Designing a minibinder against a PqqD family chaperone

The target, a PqqD family peptide modification chaperone from Actinomycetes: MVGTSYPRGGDSMSKLHPMPDVHQVSTADGTVLLAADRGHFYGLNPAGSVIWTALCEGNTVDQVIRELGTRFDTPPDRIRGDVTDLVAQLCDRGLLAIG

The starting binder, 87 residues: QLKFSVEIEIEKSDSPGTVDFIFRFSDGSTKKITLSVENYKDKNGNYLAKPIKYTITLDDDGKFTLKREYDDKNPDYLGSIIFEQLF

Structure prediction before any mutation:
Amino acid sequence: MVGTSYPRGGDSMSKLHPMPDVHQVSTADGTVLLAADRGHFYGLNPAGSVIWTALCEGNTVDQVIRELGTRFDTPPDRIRGDVTDLVAQLCDRGLLAIG
Amino acid sequence: QLKFSVEIEIEKSDSPGTVDFIFRFSDGSTKKITLSVENYKDKNGNYLAKPIKYTITLDDDGKFTLKREYDDKNPDYLGSIIFEQLF
Repeated sequence: MVGTSYPRGGDSMSKLHPMPDVHQVSTADGTVLLAADRGHFYGLNPAGSVIWTALCEGNTVDQVIRELGTRFDTPPDRIRGDVTDLVAQLCDRGLLAIG
Repeated sequence: QLKFSVEIEIEKSDSPGTVDFIFRFSDGSTKKITLSVENYKDKNGNYLAKPIKYTITLDDDGKFTLKREYDDKNPDYLGSIIFEQLF
């Protein structure tokens, strides 16, 4: 979906937050998320960990894309697909909510 | 490339209807989370017949692997534990 360059639901609400039943444990190399009510664990590599952490801190998807572009010296358009896809997956699994 | 691993041990806590998730990371750090499982008890009040242990490893290619250390045919906790790599 490339109309506004973000998932329409995420863009319309601008900020995301982690669901209350989600617990995270992280090291320098990655993050494991636990959805306690479902007994599901999710793995995020270092880049995914950066994305997850920034979103939980209140950054919008657009802000995360810009930050990653700067951090990895990579054009935002290249990163946008990866970030929006991860956000959609996190929302689909009940780990993040738009709001 | 640095390999990441975490051992996750799930066992009953001192409070009825709760379990401890004990995370032990390869760098030596630990974390404990105590969670309620009241919604997942069977008719006899069982939710964890015996301690469960998992090991999650991230390899140099960026792939997570899950290994269960105990017989996972015991379904007494939250059904089957599922692991999925998202990124």

The site centers on the target's strand from G39 to L44, which pairs with the binder's sixth strand. Target V25, V32, L34 and F41 form a hydrophobic face beside it, while target L86, Q89, L90 and R93 meet the binder's tail. All structures and outcomes here are computed, not measured. Each step mutates the baseline, the best binder so far.

The predicted affinity of L58M+F87N comes out ahead of the starting design's. In the fifth strand's neighbor, strand four, M58 packs against target D29, N45 and P46, where leucine made little contact. Terminal N87 trades phenylalanine's broad packing for hydrogen bonding to target N45. Either could account for the gain, and both enter the baseline.

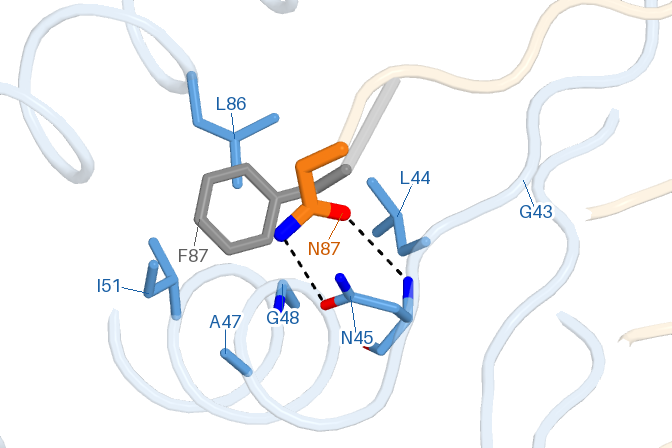
F87N near target N45, A47 and I51, with the old side chain gray, the new one orange and target residues blue. Each close-up shows one of several predicted models, with close polar atoms joined by dashes; a bond that most other predictions lack is treated as absent in the text.

If the binder takes on S80W+N87K, its engagement will likely be impaired. Tryptophan merely grazes target R38 and G39, as serine did. K87 gains a backbone hydrogen bond to target Q89 but gives up asparagine's bonds to target N45, a possible cost.

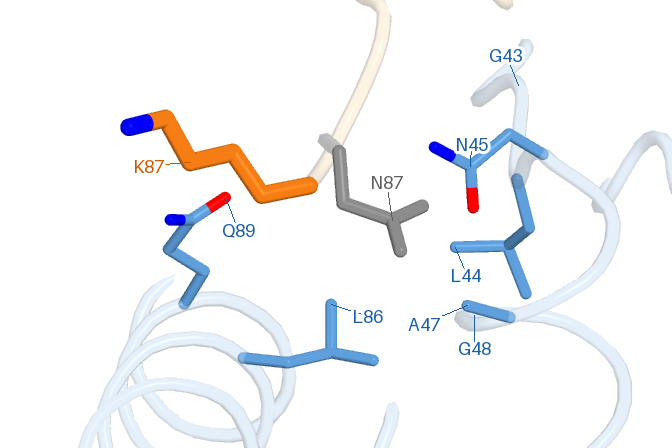
N87K near target N45, L86 and Q89.

Carrying F23H+Q85V, the binder matches the baseline in predicted binding. In strand two, H23 keeps target V25 and exchanges F41 for L34, while nearby contacts rearrange, perhaps compensating. Binder position 85 hardly reaches the target either way. Neither mutation is kept.

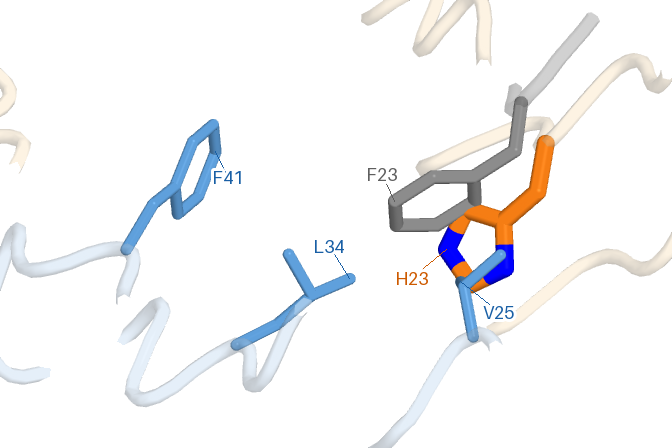
F23H beside target V25, L34 and F41.

According to the prediction, N39K+I81F makes the binder better at holding the target. Loop residue K39 forms a salt bridge with target D37, where asparagine had no lasting contact. F81 extends isoleucine's packing on target G39 and F41 to L34, A36 and H40, suggesting that a ring fills this space better. Both are carried forward.

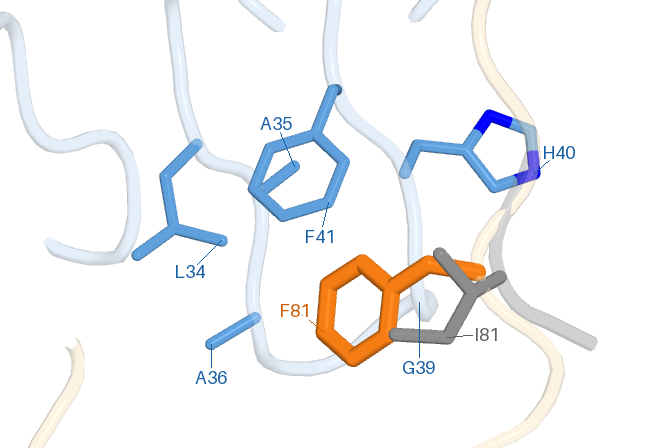
I81F among target L34, A36, G39, H40 and F41.

The computed affinity of Y40L+L86I comes out even. Binder position 40 loses its packing and hydrogen bonds with target D37, while I86 stays against target Y42, L90 and R93 and adds packing on L86 and Q89. A loss and a gain may cancel. The baseline stands.

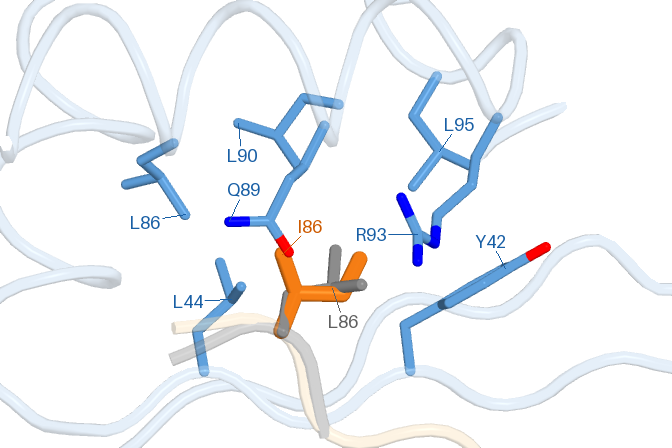
L86I among target Y42, L86, Q89, L90 and R93.

With F25E+I33T+L86N, engagement will likely be severely impaired. No reliable bound structure emerges, so the new contacts are unknown. The old side chains covered target V25 and T27, H23, and the patch around L90, respectively. Making all three polar plausibly removes too much hydrophobic packing.

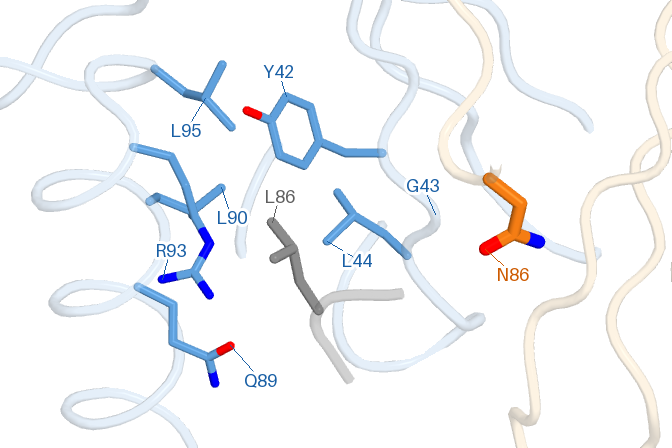
L86N, overlaid on the baseline's pose, near target Y42, Q89, L90 and R93.

The binder carrying F64Y+I82R+L86D underperforms the baseline in the model. Y64, in strand five, loses phenylalanine's contact with target G43, L44 and N45. R82 retains the strand pairing but leaves target H40. D86 loses its backbone bond to target G43 and most of its packing, as might be expected of a charge on a largely hydrophobic patch.

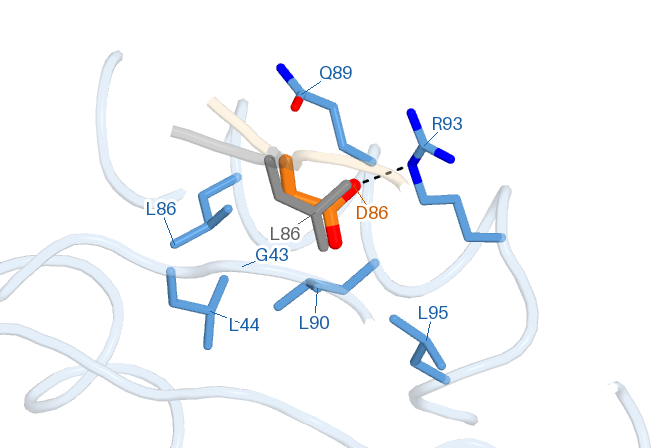
L86D near target G43, L44, L90 and R93.

F21A+L86M is predicted to make the binder worse at holding the target. Alanine in strand two no longer reaches target L34, whereas methionine keeps nearly all of leucine's contacts. The missing ring is the likelier cause, though neither mutation is tested alone.

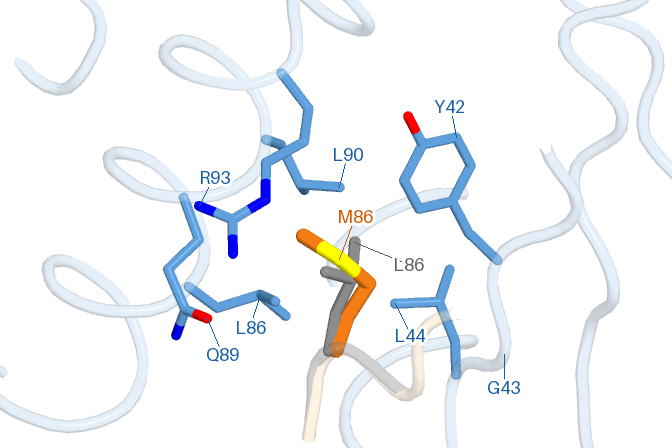
L86M among target Y42, L44, Q89, L90 and R93.

For Y54L+F81I, predicted affinity comes out behind. L54, in strand four, still touches target F41. I81 also keeps F41 but gives up target L34, A36, G39 and H40, and the neighboring backbone bond to G39 disappears. This fits a preference for a ring at binder position 81, although Y54L may contribute.

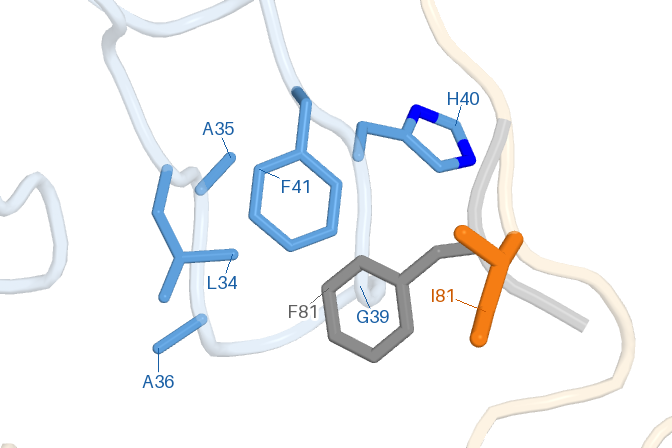
F81I beside target L34, A36, H40 and F41.

Should the binder adopt I82E+L86F, its engagement will likely be preserved. E82 keeps the backbone bonds to target G39 and F41, which need no particular side chain. F86 reaches as far as target L95 but loses its backbone bond to G43, so the broader packing may come at a price. Neither is kept.

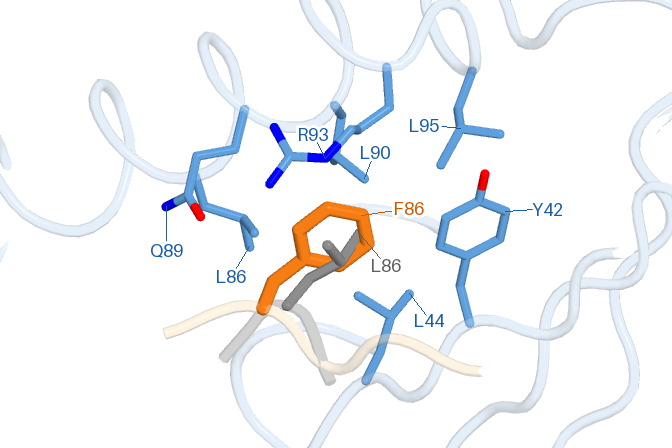
L86F among target Y42, L90, R93 and L95.

With K31L+L86H, the binder falls far short of the baseline in predicted binding. L31, in strand three, still packs on target V25 but lacks lysine's hydrogen bond to the Q24 backbone. H86 bonds to target Q89 yet leaves L90 and R93. The lost packing seems more telling, since the Q24 bond also vanishes in variants that come out even.

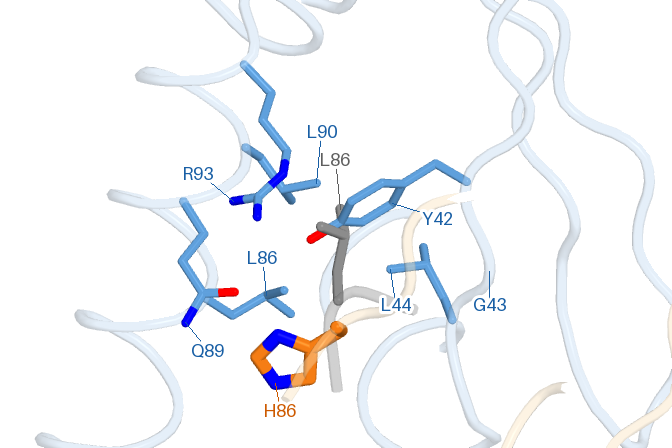
L86H near target Y42, Q89, L90 and R93.

In the prediction, F25R+F81Y+I82N leaves the binder no better or worse at holding the target. R25 still packs on target V25 and T27, probably through its long aliphatic stem, and bonds to the S26 backbone. Y81 keeps the ring's contacts and adds a bond to the target's A36 backbone. N82 maintains the strand pairing. The baseline is unchanged.

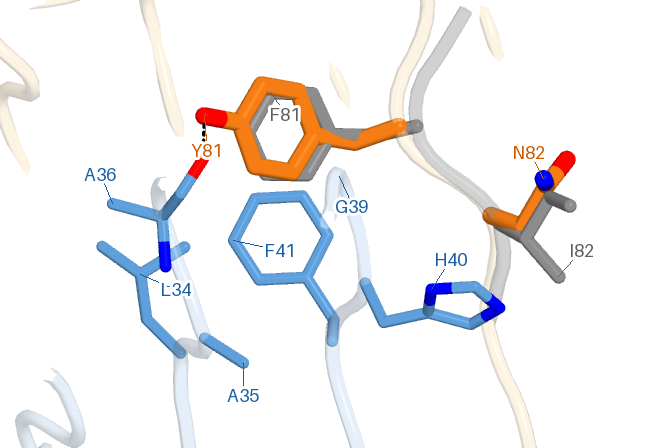
F81Y+I82N beside target A36, G39, H40 and F41.

The modelled affinity of K31I+Y54E+I56L comes out far behind. I31 keeps target V25 without the Q24 bond. In strand four, E54 pulls away from target F41, and L56 only brushes V32 and F41. A charge beside an aromatic ring and looser packing next to it could both hurt.

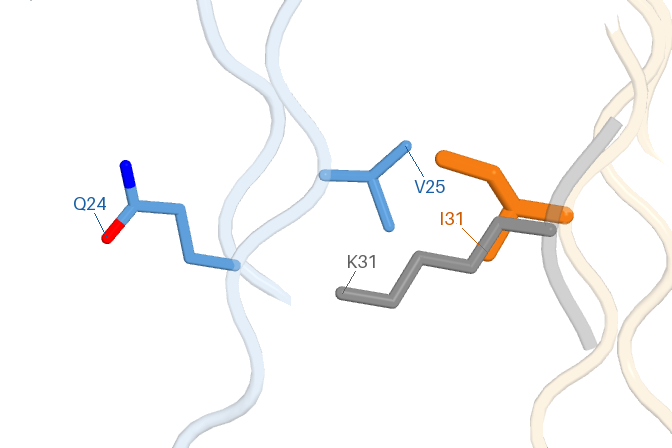
K31I beside target Q24 and V25.

If the binder takes on K3P+Y77F+E84A, engagement will likely be impaired. P3 loses only a marginal contact with target D29. F77, lacking the hydroxyl, gives up hydrogen bonds to the target's backbone from A36 to G39. A84 keeps the strand pairing but loses the salt bridge to target R93. Either polar loss could explain the drop.

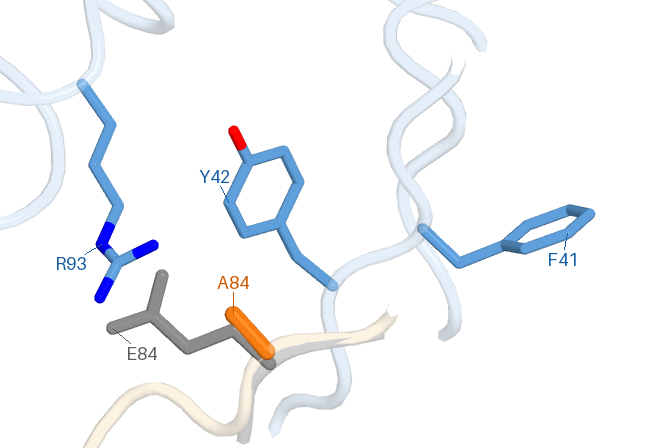
E84A near target F41, Y42 and R93.

Carrying P75K+I82Q+L86I, the binder outperforms the baseline in predicted binding. Loop position 75 has no lasting target contact before or after, and Q82 keeps isoleucine's contacts. I86 again adds packing on target L86 and Q89, while leaving L44. Binder Y40, replaced when L86I came out even, is present here and gains target A36. No mutation can be credited alone, and all three join the baseline.

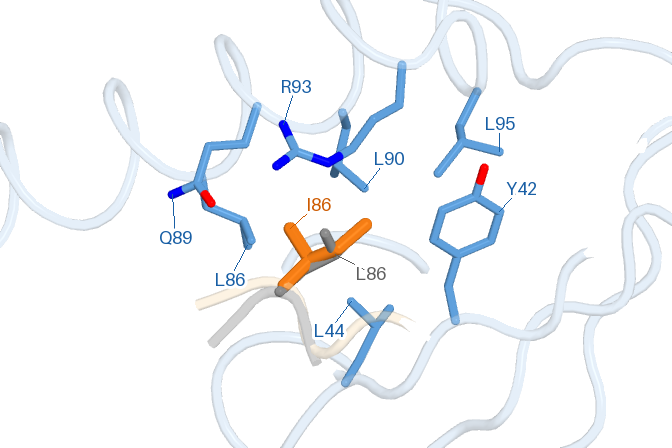
L86I against target Y42, L86, Q89, L90 and R93.

According to the prediction, Y54F+R68E makes the binder much worse at holding the target. F54 still packs on target F41, and position 68, in strand five, stays off the interface. Binder Y40 loses packing on target A36 and a hydrogen bond to D37, but these small shifts hardly explain so large a fall.

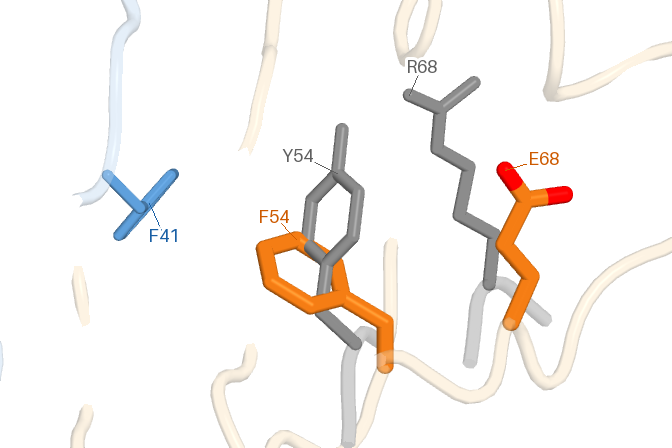
Y54F+R68E, with target F41.

The computed affinity of I33L+Y54F comes out far behind. L33, in strand three, keeps target H23 but loses L34. F54 retains target F41, and binder Y40 loses the same contacts as in the previous step. The shared Y54F suggests that the hydroxyl matters, perhaps within the binder's fold, though the contacts do not show how.

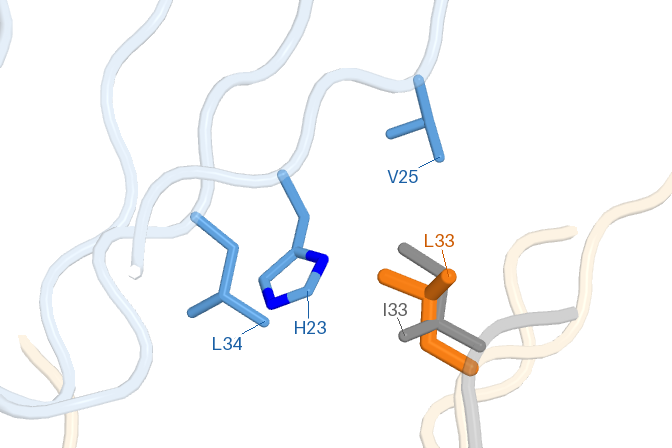
I33L near target H23, V25 and L34.

The best design carries N39K+L58M+P75K+I81F+I82Q+L86I+F87N. It is predicted to bind far better than the start, with a confidently modelled interface.

Its sequence: QLKFSVEIEIEKSDSPGTVDFIFRFSDGSTKKITLSVEKYKDKNGNYLAKPIKYTITMDDDGKFTLKREYDDKNKDYLGSFQFEQIN

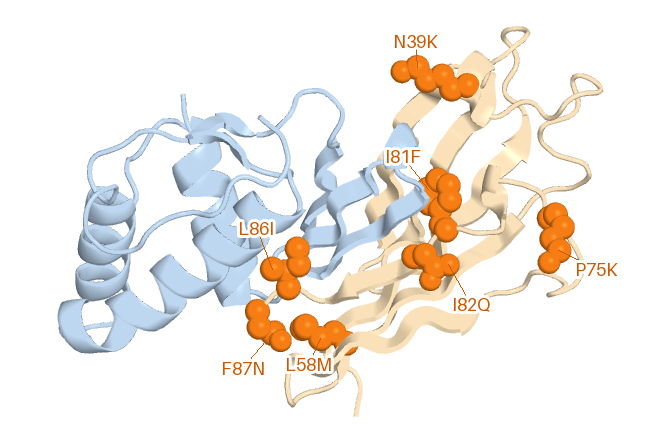
The final complex, with the target pale blue, the binder pale orange and side chains that differ from the start as orange spheres.

The predictions favor a binder that pairs its backbone with target G39, F41 and G43, here through positions 82, 84 and 86, and packs hydrophobic side chains alongside. Binder position 81 suits phenylalanine or tyrosine over target L34, A36 and F41. Position 86 suits a hydrophobe against target Y42, L90 and R93, with isoleucine in the best design. Binder F21, I33, I56 and F64 are worth retaining for their packing, as is Y54, since every variant replacing it scores as a weaker predicted binder.

Around this core, the predictions favor binder K39 and Y40 at target D37, Y77 on the target's A36 to G39 backbone, E84 opposite target R93, and M58 with N87 near target N45. Binder position 82 accepts glutamine, asparagine or glutamate. Avoid polar or charged side chains at 86, shrinking the rings at 21 and 81, removing the hydroxyls at 54 and 77, and replacing K31 with a branched hydrophobe. Because every step combines mutations, each of these preferences remains an inference.